Substitutions in a minibinder against an ArnR1-like protein

The target is an ArnR1-like winged helix-turn-helix domain-containing protein from Sulfolobaceae.

Target sequence: MLQLAQNGIRKTSLMAGARISFDLLKKYLSLLEAWNLIEEKDRMLYLTPKGIMALNLLNRLASIKEEEARLEREIEELIPVSEVAPQSPLDRVKEILARNRISYREINNSVFVANLEICEENDCRKGYIFVSRPRVILGKKFLVYSDGKRVQILKNDESSIKRILGIELAHQ

Starting binder: MSEEEEEELLEVDIILNFDSEEGIRIIAKEIKKAFSIVKRQGGDEDSLEELRSLIRRAMGKNYFLYLIIFKNI

All structures and changes in binding described here come from computation, with nothing measured.

What does E11→N do to the starting binder, whose strand residue E11 rests against target L154 and forms a salt bridge with target R163? The mutant ranks higher and becomes the current lead. N11 keeps the L154 contact and trades the salt bridge for a hydrogen bond to target Q152. A short, neutral amide may suit the neighboring target strand better than a long acid.

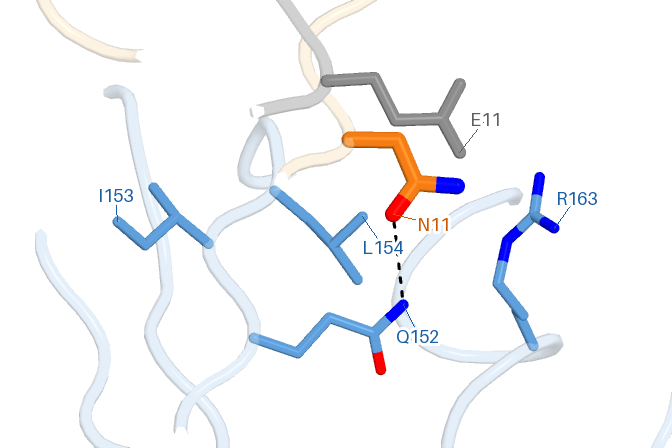
E11→N beside target Q152, L154 and R163, with the old side chain gray, the new one orange and target residues blue. Only one of the repeated predictions is pictured each time, with dashes for its possible hydrogen bonds; the text counts only contacts that most of the models share.

How does M1→S/D13→M/F35→M fare, given that M1 and F35 have no lasting hold on the target, while D13 lies against target Q152 and pairs with R150? The rank is essentially unchanged, so the lead stays. M13 touches both target residues without the salt bridge, which suggests that this charge pair is dispensable.

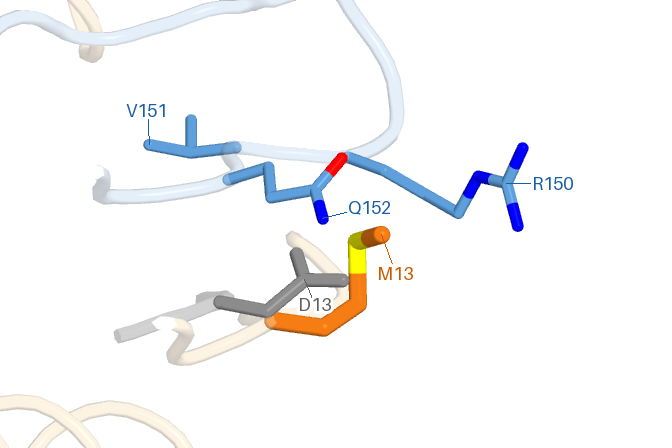
D13→M with target R150, V151 and Q152.

What follows from L9→E/S47→D/F64→K, where loop residue L9 is free of the target, S47 in the second helix hydrogen-bonds to target K141 and touches F142, and F64 touches target A62? The predicted effect is positive, and this becomes the current lead. The binder repositions, with E9 forming a salt bridge to target R163 and D47 to K141, which binder D44 releases. K64 makes no lasting contact. Placing acids near basic target residues plausibly helps, but no substitution can be credited individually.

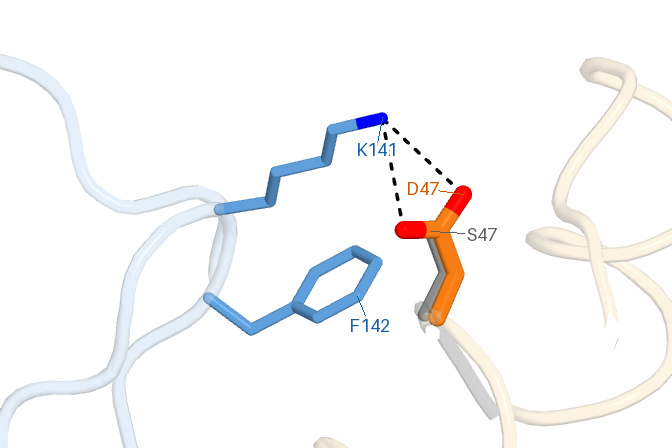
S47→D with target K141 and F142, the old binder overlaid on the new pose.

Does D19→E matter, in a binder loop with no persistent target contact? The mutant ranks level with the lead and is set aside. Although the binder settles differently, E19 also finds no partner, so the longer acid seems to offer nothing.

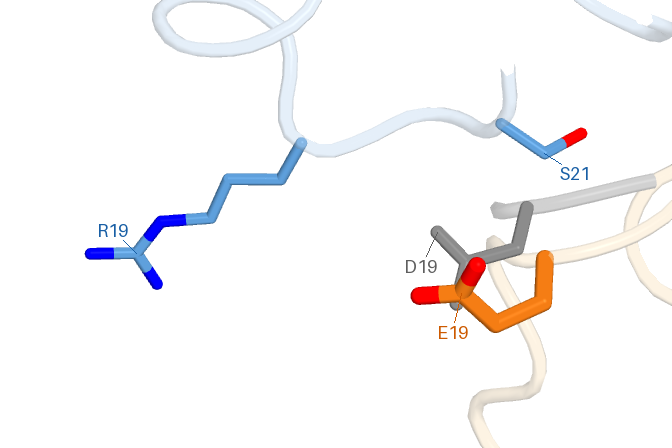
D19→E with target R19 and S21, the old binder overlaid on the new pose.

What about L16→N/E21→R, when L16 shares a backbone hydrogen bond with target K149 and lies against K149, R150 and V151, while E21 grazes target W35? This mutant is predicted to bind worse and is dropped. In an altered pose, N16 keeps the backbone bond and reaches target G148 and F130, but leaves R150 and V151. R21 has no stable partner. Losing leucine's nonpolar cover over V151 is a possible cause, though the two substitutions are not separated.

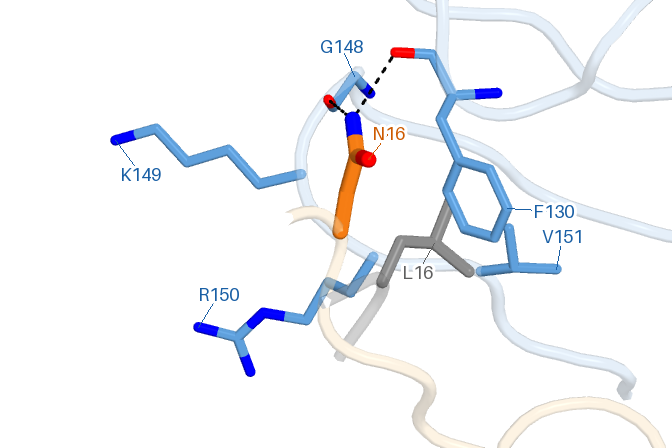
L16→N with target F130, G148, K149, R150 and V151.

How does the binder respond to M59→L, at a second-helix position that only brushes target V151? The predicted effect is negligible, and the lead is retained. L59 makes no regular contact, and methionine's faint one was probably worth little.

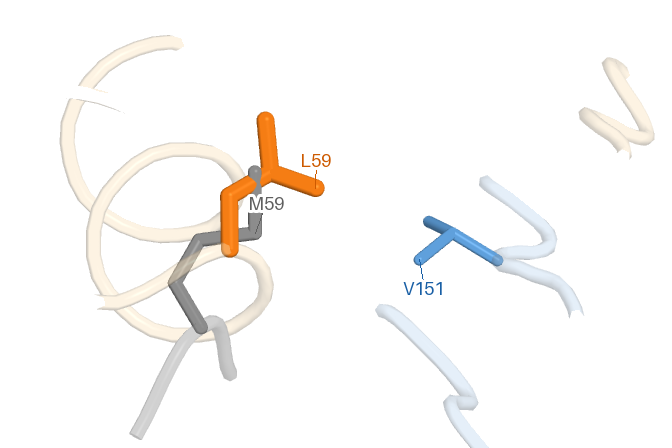
M59→L near target V151.

What happens with R57→A, where the arginine hydrogen-bonds to the backbone of target E121 and C124, leans on E121 and sits near the like-charged K126? The mutant ranks about the same and is not kept. The binder moves, and A57 only skims target E121, Y128 and I137. Relief from repulsion may offset the lost bonds, or those bonds may contribute little.

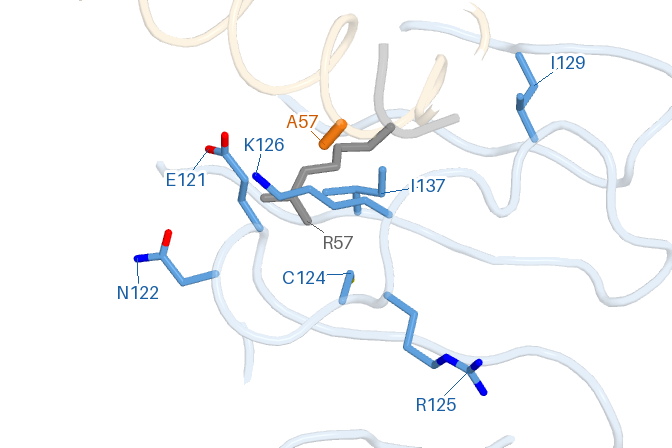
R57→A with target E121, C124, K126 and I137.

How does L10→Y compare, given that L10, just before the binder's strand, nestles among target F142, I153, L154 and K155? It ranks far lower and is discarded. No reliable bound arrangement emerges, so there are no new contacts to read. A rigid ring with a polar tip may be too bulky for this largely nonpolar niche.

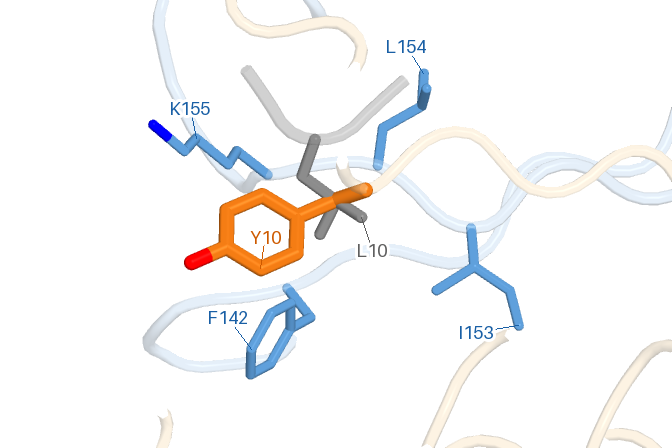
L10→Y with target F142, I153, L154 and K155.

What is the effect of N11→L/L51→V/L54→H, where N11 meets target Q152 and L154, L51 touches target F142, and L54 lies among target E121, I137, G139, F142 and V144? The predicted effect is strongly negative, and the lead stands. L11 loses the Q152 hydrogen bond but gains contact with F142 and a backbone bond to target I153. V51 hardly reaches F142, H54 leaves it, and binder L10 also comes away from it. Disrupted leucine packing around this aromatic ring is a likely cause, though the blame cannot be divided.

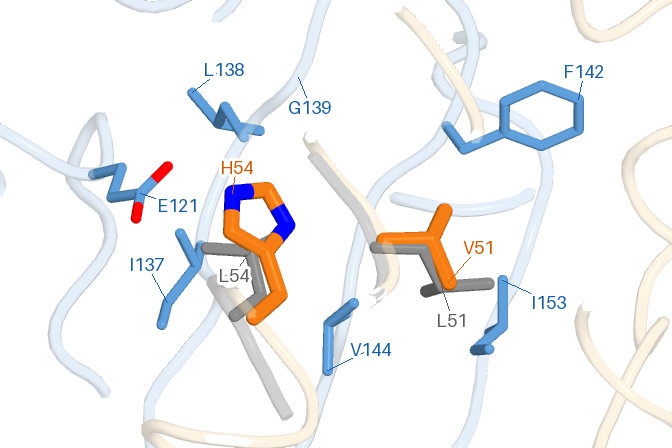
L54→H and L51→V with target E121, I137, F142 and V144, the old binder overlaid on the new pose.

What comes of E50→Y, when this second-helix glutamate lies along target G139, K140 and F142 and hydrogen-bonds to the backbone of K140, K141 and F142? The mutant is predicted to bind much worse and is dropped. Its placement on the target is too uncertain to interpret. A carboxylate can accept hydrogen bonds from several backbone NH groups at once, an arrangement that tyrosine probably cannot reproduce.

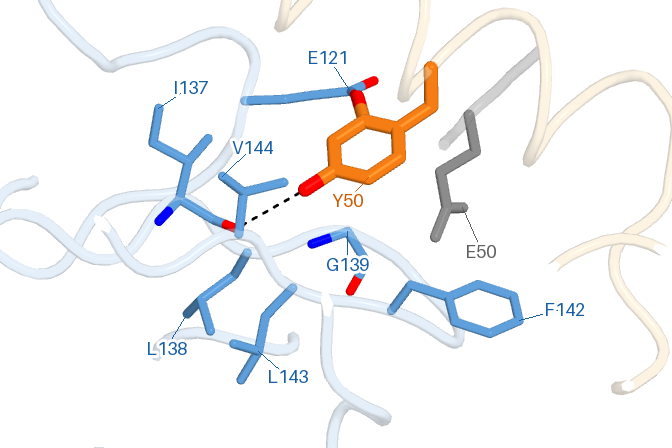
E50→Y with target I137, G139, F142 and L143.

Where does L16→A/F18→Y/L54→E/I68→P rank, given that L16 covers target K149 to V151, F18 grazes target W35, L54 occupies the patch around target I137 and F142, and I68 has no regular partner? It ranks far below the lead, which stays, and yields no trustworthy complex. E54 would put a charge against nonpolar surface and near the acidic target E121. However, shortening L16 or placing proline in the binder's third helix could also be responsible.

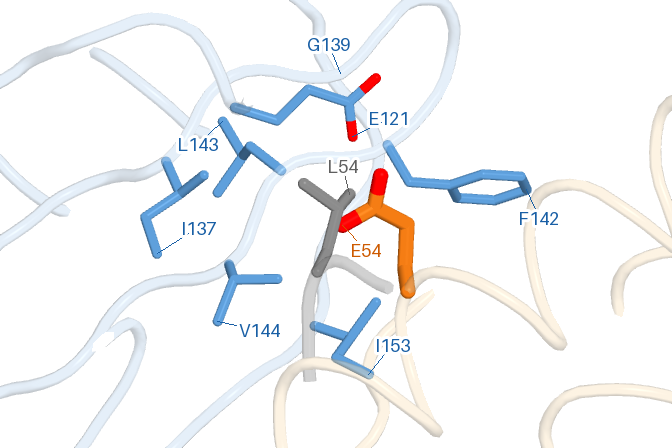
L54→E with target E121, I137, F142 and V144.

What does D13→T/S36→N/M59→F/I69→A bring, where D13 pairs with target R150 and touches Q152, M59 brushes target V151, and S36 and I69 lack stable contacts? This mutant is predicted to bind better and becomes the current lead. The binder resettles, and T13 hydrogen-bonds to Q152 as N11 gives up that role. F59 lies against target I129 and V151, while binder L16 gains I129 and F18 gains target F130. N36 and A69 stay unengaged. Threonine suits strands, and phenylalanine may fill space that methionine and leucine did not, but neither is tested alone.

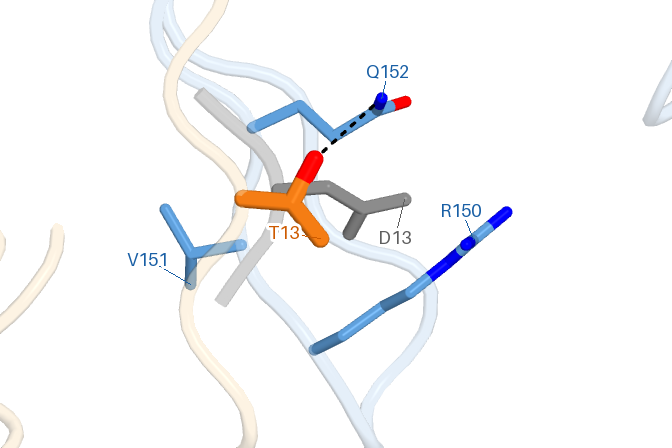
D13→T with target R150, V151 and Q152.

How does V12→L/I15→E/F18→Q/R57→W perform, when V12 bonds to the backbone of target I153, I15 skims target K149 and R150, F18 covers target I129 and F130, and R57 now bonds along the backbone of target E121, C124 and G127? It ranks lower and is not adopted. L12 keeps its backbone bond and E15 touches R150, but Q18 loses I129. W57 lies along the target's C124 to K126 loop without hydrogen bonds, and T13 loses its bond to Q152. Since alanine was tolerated at 57 in an earlier lead, the lost arginine bonds may matter less than added bulk or the changes elsewhere.

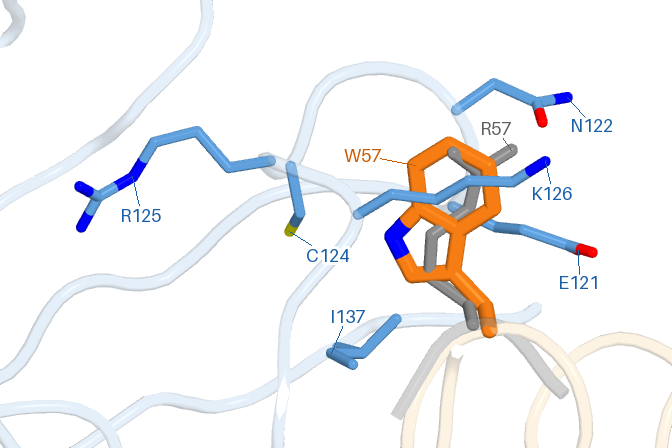
R57→W with target E121, C124, R125, K126 and I137.

Does L67→M make a difference, at a third-helix position with no lasting target contact in the current lead? The predicted effect is neutral, so the lead is unchanged. M67 is equally unengaged, as might be expected for a conservative swap outside the interface.

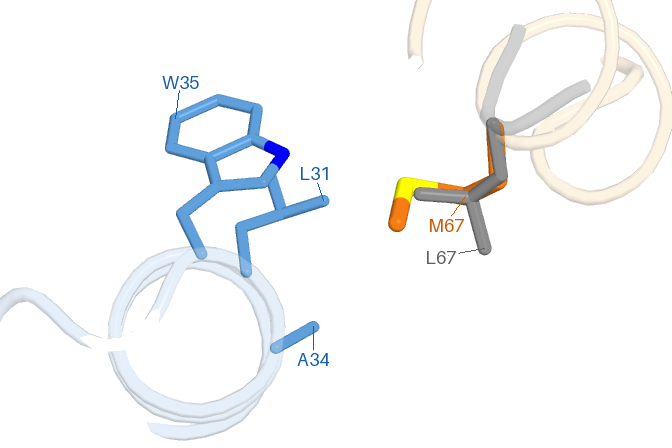
L67→M with target L31, A34 and W35, the old binder overlaid on the new pose.

What results from D47→T/R57→Y/A58→G, where D47 pairs with target K141 and touches F142, R57 bonds to the backbone of target E121, C124 and G127, and A58 touches target Y128 and bonds to its backbone? The predicted effect is negative, and the mutant is dropped. T47 keeps a hydrogen bond to K141 without the charge pairing, Y57 retains only the bond to C124, and G58 bonds to target I129 instead. The lost salt bridge, a bulky ring at 57 and a helix-weakening glycine are all plausible contributors.

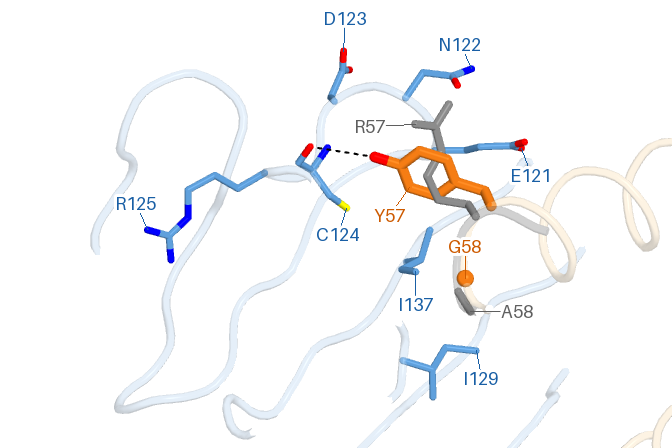
R57→Y and A58→G with target E121, N122, C124, I129 and I137.

What does I15→P do in the binder's strand, where isoleucine makes only glancing contact with target K149 and R150? It ranks on a par with the lead, which is retained. P15 grazes the same residues. Proline often disrupts strands, but the bonds to the target's backbone come from neighboring I14 and L16, which may explain the tolerance.

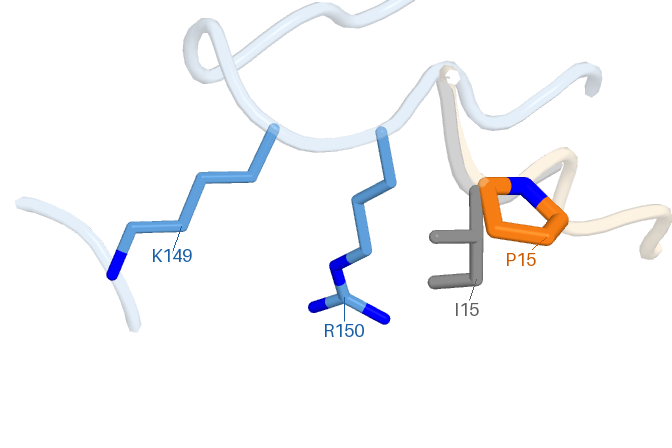
I15→P with target K149 and R150.

How does V38→W turn out, given that V38 in the first helix sits against target F142? The mutant is predicted to bind far worse and is discarded. W38 still touches F142 and also reaches target K155, so lost contacts do not explain the drop. The large indole may crowd a space that binder L10 and L51 also border.

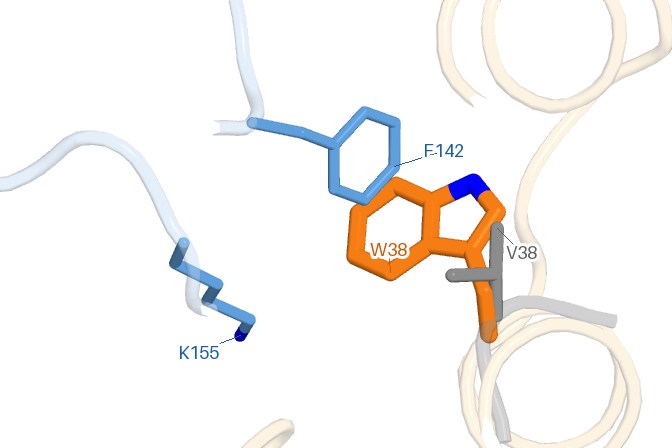
V38→W with target F142 and K155.

What is the effect of K29→R/L67→M, in the first and third helices, where neither residue regularly touches the target? The mutant ranks higher and becomes the current lead. Neither new side chain engages the target, and binder I55 loses contact with target I153. L67→M alone was neutral, which points to K29→R or the combination, but the contacts do not reveal why.

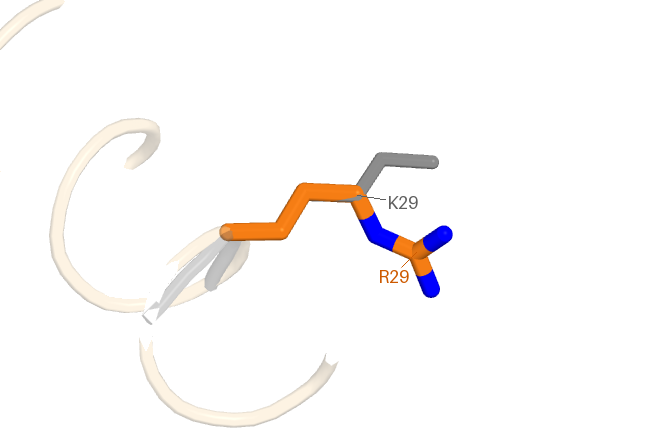
K29→R, with no target residue near enough to be drawn.

This mutant is the best overall and ranks far higher than the start, with a confidently predicted interface. It carries L9→E/E11→N/D13→T/K29→R/S36→N/S47→D/M59→F/F64→K/L67→M/I69→A.

Final binder: MSEEEEEEELNVTIILNFDSEEGIRIIAREIKKAFNIVKRQGGDEDDLEELRSLIRRAFGKNYKLYMIAFKNI

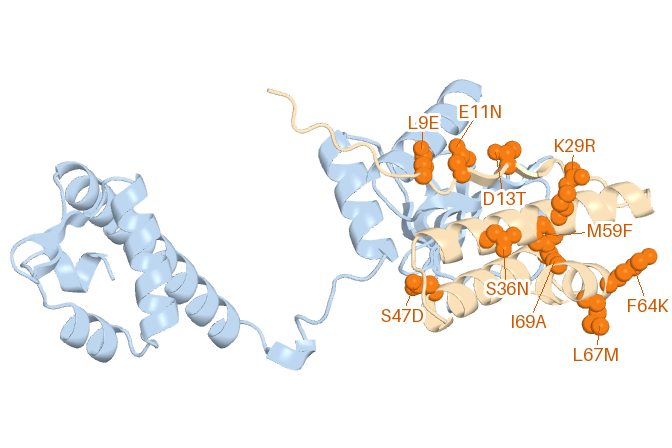
The final complex, with the target pale blue, the binder pale orange and side chains that differ from the start as orange spheres.

The predictions favor a binder that pairs its strand with the target's, through backbone bonds from V12, I14 and L16 to target I153, V151 and K149. Short, neutral polar side chains at binder positions 11 and 13 suit the surface near target Q152, and a salt bridge from 13 appears unnecessary. Around target F142, they favor aliphatic residues of the present size: L10, V38, L51 and L54. Binder L16, F18 and F59 add nonpolar cover over target I129, F130 and V151. E50 supplies a carboxylate for the backbone of target K140 to F142, and D47 an acid for K141, although the support for D47, like that for T13 and F59, comes from combined substitutions.

The clearest things to avoid are tyrosine at binder positions 10 or 50 and tryptophan at 38. Less certainly, the predictions disfavor polar or charged residues at 54, small or polar ones at 16, and aromatic rings at 57, even though that position tolerates alanine.